# Minibinder changes against a bacterial YbaK domain protein

The binder covered a surface of a bacterial YbaK/aminoacyl-tRNA synthetase-associated domain-containing protein, comprising one face of a helix and neighbouring strands and loops. Hydrophobic patches there lay among many arginines and lysines. Every structure and outcome below came from computation, not measurement.

Target sequence: MTAIPERDPSEQANPFERRDALVWRRLMEARRQKAVLAREASGGANDGVVMSRAVAVTRLLDLISTSHIDFETRSHPEPRHARHLASIWEVGLSATVRTTLMSMDGRPVLVAVPADRKIDALGVRARTGTSTISVLRGDRGVGRVGWEGMEGQPGALPCVPEMFGASLLIDPELTDAGPIVVGLGDGQSLRCDGLQFAEALGATVIRCVGRTRLLSQGGMVDDPPH

Starting binder, 91 residues: DDDDDDDDDDYREFEKISKIQDIMLDIVSLFEELMGAEDEEEYRRLLRKIKKGMRKLERYEDFIDEYEEFEEAFRLFLRKLRRAERRMRRR

The binder's first helix ran from the target's R80–R83 region, past V135, to W24 and R31. Its third helix lay against target W24, L27 and L122. A script chose the changes, and each design was compared with the working design, the best up to that point.

Design 1. D6->P and D10->E altered the start of helix 1, where D6 had no steady contact and D10 paired with target R98. Grafting both onto the starting binder improved its predicted grip. P6 rested against target R83, while E10 kept the salt bridge, touched target I119 and hydrogen-bonded to its backbone. Glutamate's reach or proline's rigidity may have helped. Both were carried forward.

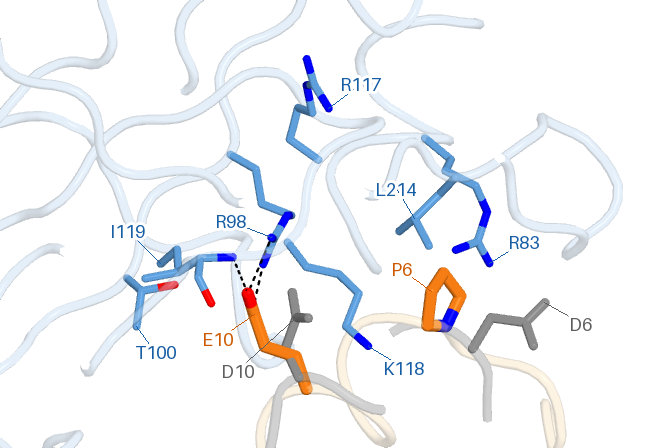
D10->E and D6->P near target R83, R98 and I119, with old side chains gray, new ones orange and target residues blue. Throughout, dashed lines are the polar contacts of just the one model drawn; only those that persist from model to model count as bonds in the text.

Design 2. F14->L replaced a helix 1 ring that lay against target M102, I119, A121 and V135. Predicted binding went up. L14 touched only M102 and V135, and binder E69 gained contact with target L122. The smaller hydrophobic side chain perhaps let the helices settle better. The change was kept.

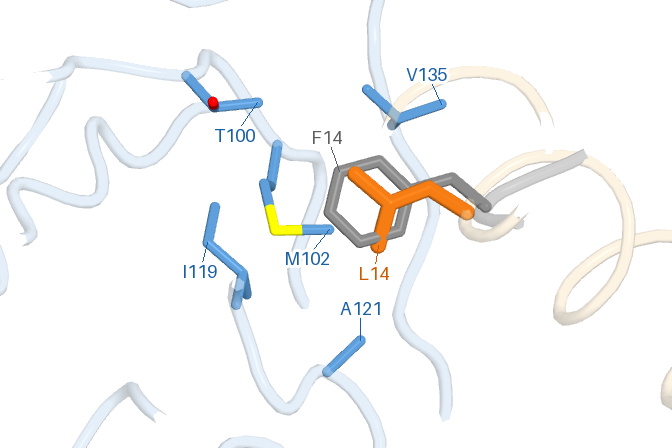
F14->L among target M102, I119, A121 and V135.

Design 3. S29->T altered a helix 1 serine hydrogen-bonded to target R31, and D39->I a loop residue with no steady contact. In silico, the pair lowered affinity sharply. The binder could not be placed reliably, leaving no contacts to interpret, and both changes were dropped.

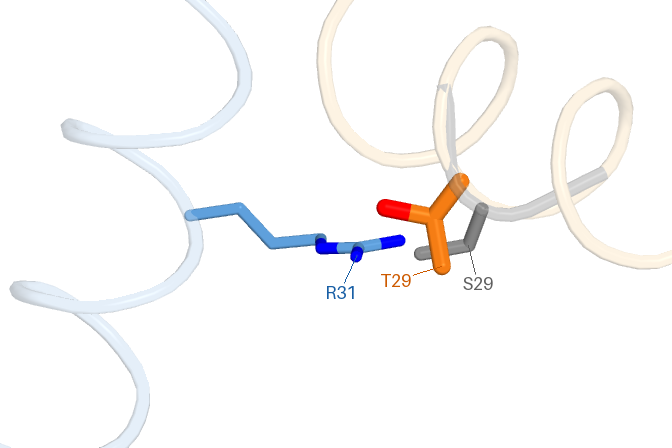
S29->T beside target R31, overlaid on the earlier pose.

Design 4. D8->T, D22->F, F31->L and Y67->N came together. D8 had no steady partner, D22 paired with target K34, F31 touched target W24, and Y67 touched target L122. The variant was predicted to reduce affinity and was discarded. F22 lay against K34 without a salt bridge, and L31 still met W24. N67 only grazed L122, which binder E69 also lost. Weaker charge pairing or thinner cover of L122 could have been responsible.

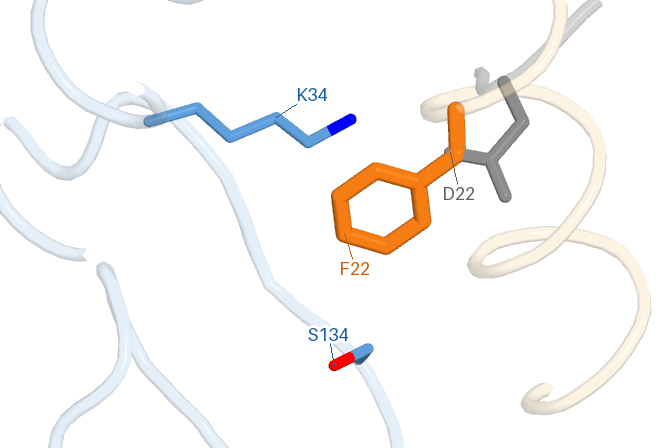
D22->F near target K34 and S134.

Design 5. D22->E lengthened the helix 1 acid paired with target K34. The change left the predicted grip about the same and was not kept. E22 scarcely reached K34, while binder S18 gained contact with target S134 and the V135 backbone. Either the salt bridge mattered little or these gains offset it.

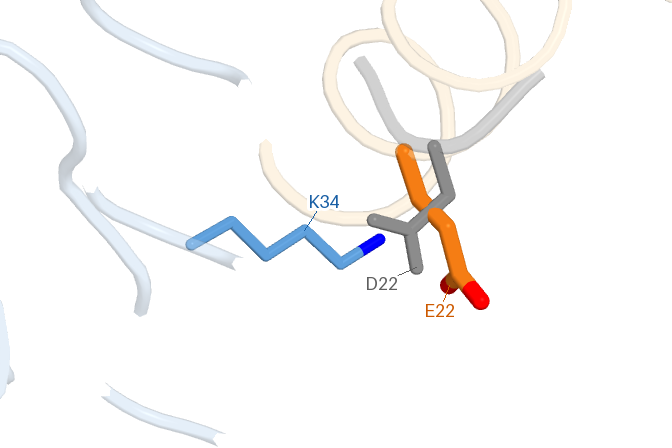
D22->E beside target K34.

Design 6. E15->D and E69->D shortened two acids. E15 paired with target R137, while E69, in helix 3, paired with target R26 and R125 and touched L122. Predicted binding went down, and neither was kept. D15 retained its partner. D69 held R125 but lost L122 and kept only a backbone hydrogen bond with R26, suggesting that this position needed glutamate's length.

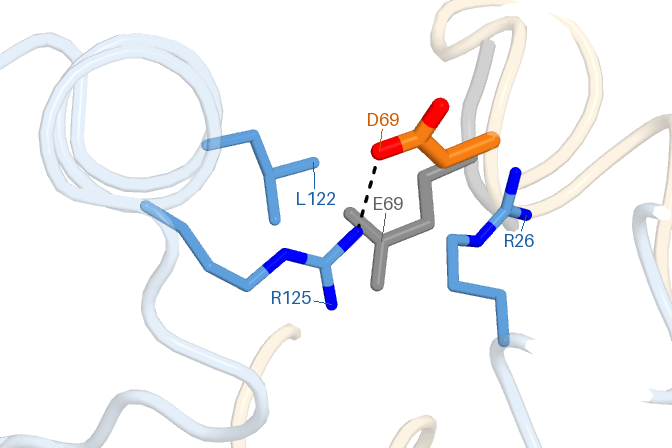
E69->D among target R26, L122 and R125.

Design 7. P6->Y, S18->N, E32->Q and R90->F were combined. P6 touched target R83 and L214, S18 brushed the I133–V135 strand, E32 touched M28 and paired with R31, and R90 had no steady contact. In silico, affinity fell steeply, and the set was dropped. No dependable pose emerged. Removing the proline or the E32 charge might have hurt, but neither was isolated.

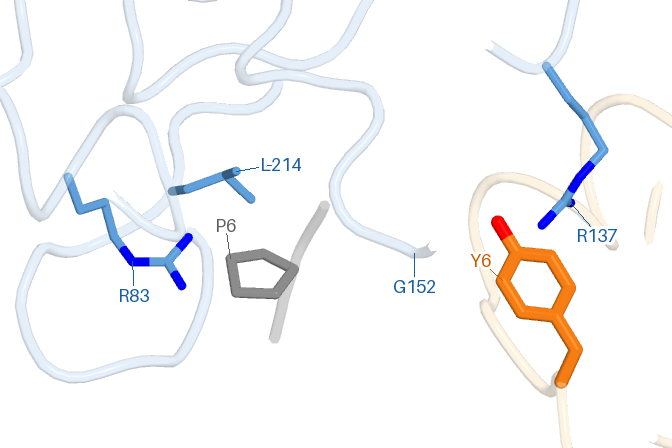
P6->Y near target R83 and L214, overlaid on the earlier pose.

Design 8. R87->I changed a late helix 3 residue with no steady contact. The variant was predicted to be affinity-neutral and was not adopted. I87 merely skimmed target T2, probably too peripheral a contact to matter.

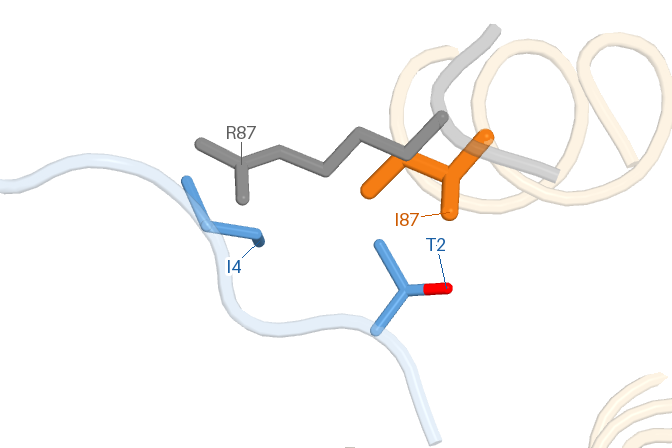
R87->I near target T2 and I4.

Design 9. K80->W replaced a helix 3 lysine lying against target W24. Grafting it onto the working design greatly loosened the predicted grip, so lysine stayed. W80 still touched W24. Binder E69 lost target L122, while D5 and D7 gained salt bridges to target R83. The contacts did not explain so large a loss, though the bulky ring may have unsettled helix 3.

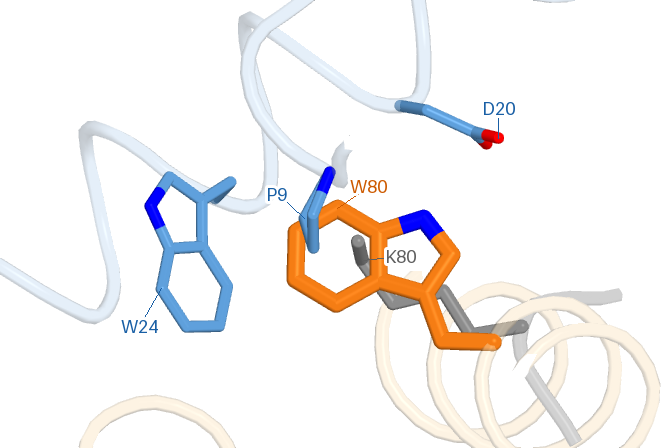
K80->W near target P9, D20 and W24.

Design 10. L25->I altered a helix 1 leucine touching target L27, A30, R31 and K34, and R83->N a helix 3 residue without a steady partner. Predicted binding stayed put, and neither was kept. I25 lost only L27, and N83 remained unengaged. A similar hydrophobic side chain apparently sufficed at position 25.

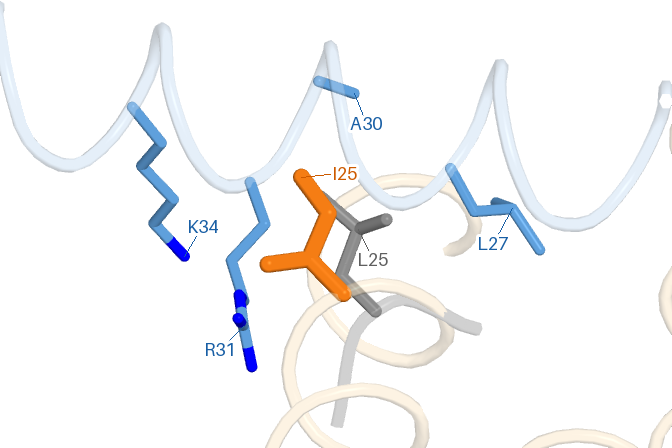
L25->I against target L27, A30, R31 and K34.

Design 11. D4->T, D7->F, L25->I and V28->P came together. D4 had no steady contact, D7 paired with target R98, and L25 and V28 covered the target helix between W24 and K34. In silico, affinity dropped heavily, and all were discarded. The binder shifted: F7 lay against target R98, K118 and L214, but I25 and P28 lost their packing, and E32 lost target R31. Proline, which disrupts a helix's backbone hydrogen bonds, was a plausible cause.

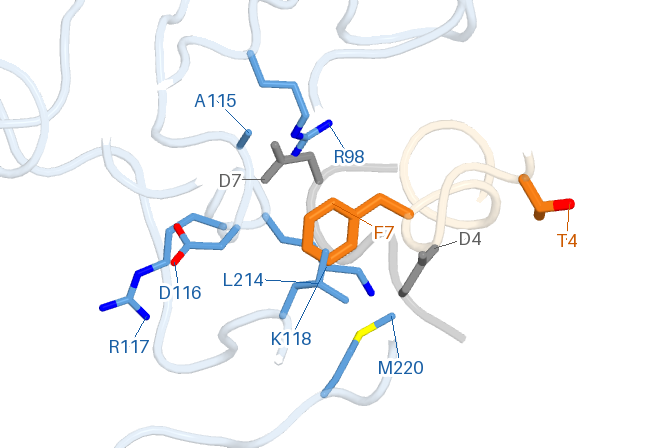
D7->F and D4->T near target R98, K118 and L214, with the old binder overlaid on the new pose.

Design 12. D7->E, E38->R, E72->D and R91->M were combined. D7 paired with target R98, and E72 paired with target R19 and touched V23. E38 and R91 had no steady contacts. The variant was predicted to enhance affinity and became the working design. E7 lay against target H81, A82 and R98 and hydrogen-bonded to the A82 and R83 backbone. Binder D5 and D8 also engaged that region. D72 kept only R19, while R38 and M91 stayed unengaged. The longer acid at position 7 was a likely contributor, although it was not tested alone.

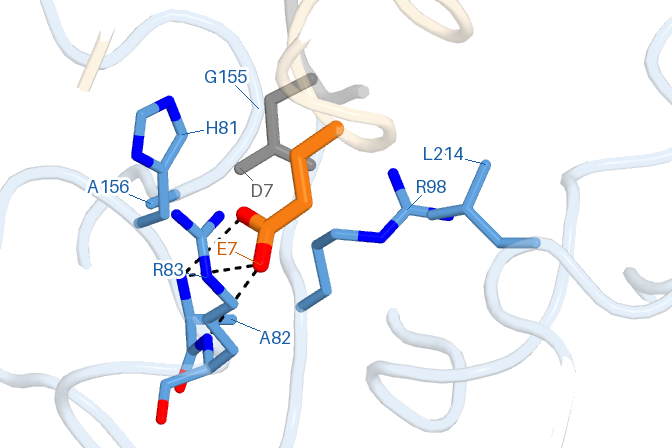
D7->E among target H81, A82, R83 and R98.

Design 13. D39->I was tried alone, at a loop position with no steady contact. It loosened the predicted grip and was dropped. I39 also found no partner, while binder D8 lost target H81. The cost was presumably indirect, perhaps through loop shape or lost negative charge.

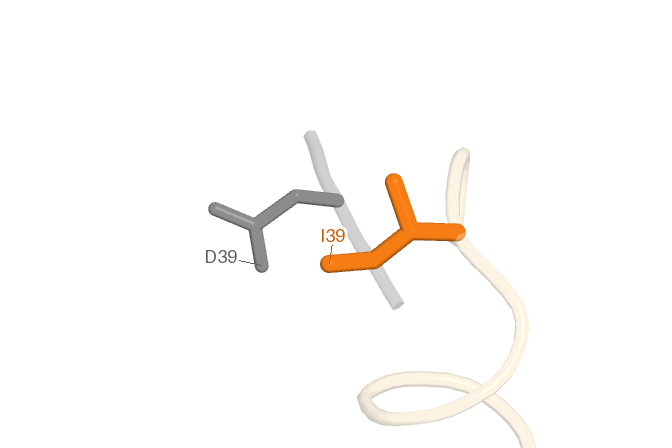
D39->I, with no target residue close enough to draw.

Design 14. S29->T and D39->I were paired again, with S29 now only brushing target R31 and D39 still unengaged. Predicted binding went down sharply, and both were dropped. T29 hydrogen-bonded to R31, but binder D8 lost target H81 and S18 lost its packing on S134. The loss exceeded that of D39->I alone, implicating threonine, whose branched side chain may have suited the helix poorly.

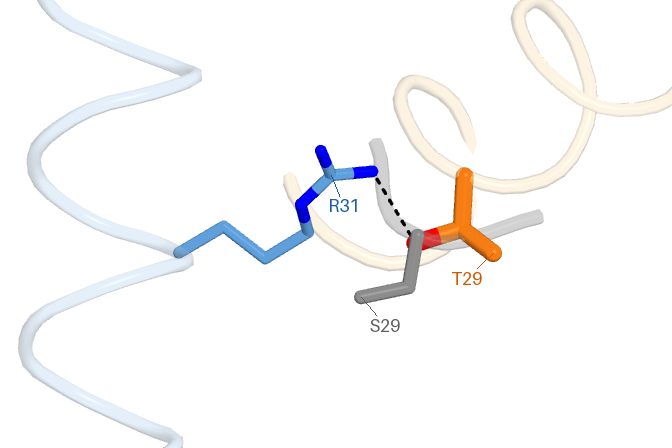
S29->T beside target R31.

Design 15. D5->T, L25->P, E32->D and K80->L came together. D5 touched target H81 and paired with R83, L25 covered L27 through K34, E32 paired with R31, and K80 touched W24. In silico, affinity fell, and the set was discarded. T5 and D32 lost their salt bridges, P25 retained only A30 and R31, and L80 still met W24. Binder E7 also lost its hydrogen bonds to the target backbone. Lost charge pairs and a mid-helix proline could each have contributed.

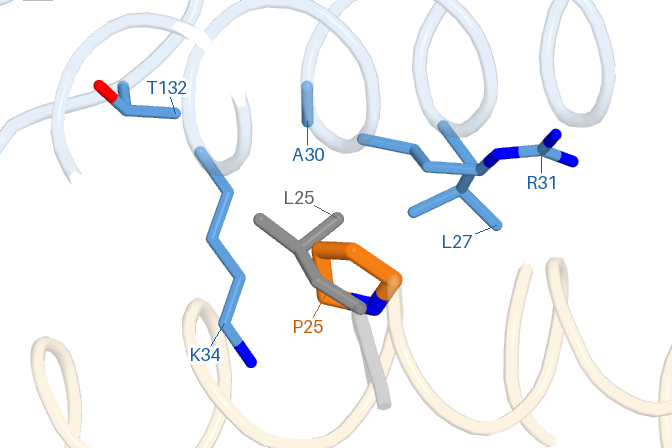
L25->P near target L27, A30, R31 and K34.

Design 12 was the best overall, predicted to bind far better than the start, with a confidently modelled interface. It carried D6->P, D7->E, D10->E, F14->L, E38->R, E72->D and R91->M.

Final binder: DDDDDPEDDEYRELEKISKIQDIMLDIVSLFEELMGARDEEEYRRLLRKIKKGMRKLERYEDFIDEYEEFEDAFRLFLRKLRRAERRMRRM

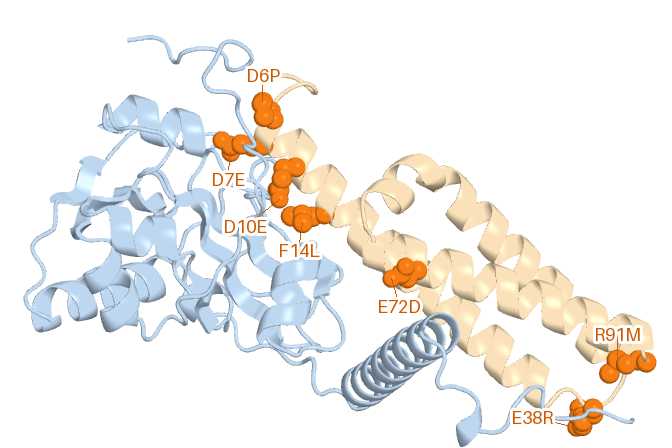
The final complex, with the target pale blue, the binder pale orange and side chains differing from the start as orange spheres.

The predictions favored hydrophobic packing bordered by acids. Binder position 14 did better with leucine than phenylalanine near target V135. L25, V28, L76 and F77 covered the target helix around W24 and L27, while I17, Y67 and F70 covered L122. Lysine was preferred over tryptophan at position 80.

The best design had proline at position 6 and glutamates at 7, 10, 32 and 69, reaching the target's A82–R83 backbone, R98, R31, and R26 and R125, respectively. That evidence came from combined changes. Binder positions 22 and 87 tolerated glutamate and isoleucine, respectively, without gain. The predictions argued against isoleucine at 39, added threonine at 29 and, less directly, mid-helix prolines or shortening the acids at 32 and 69.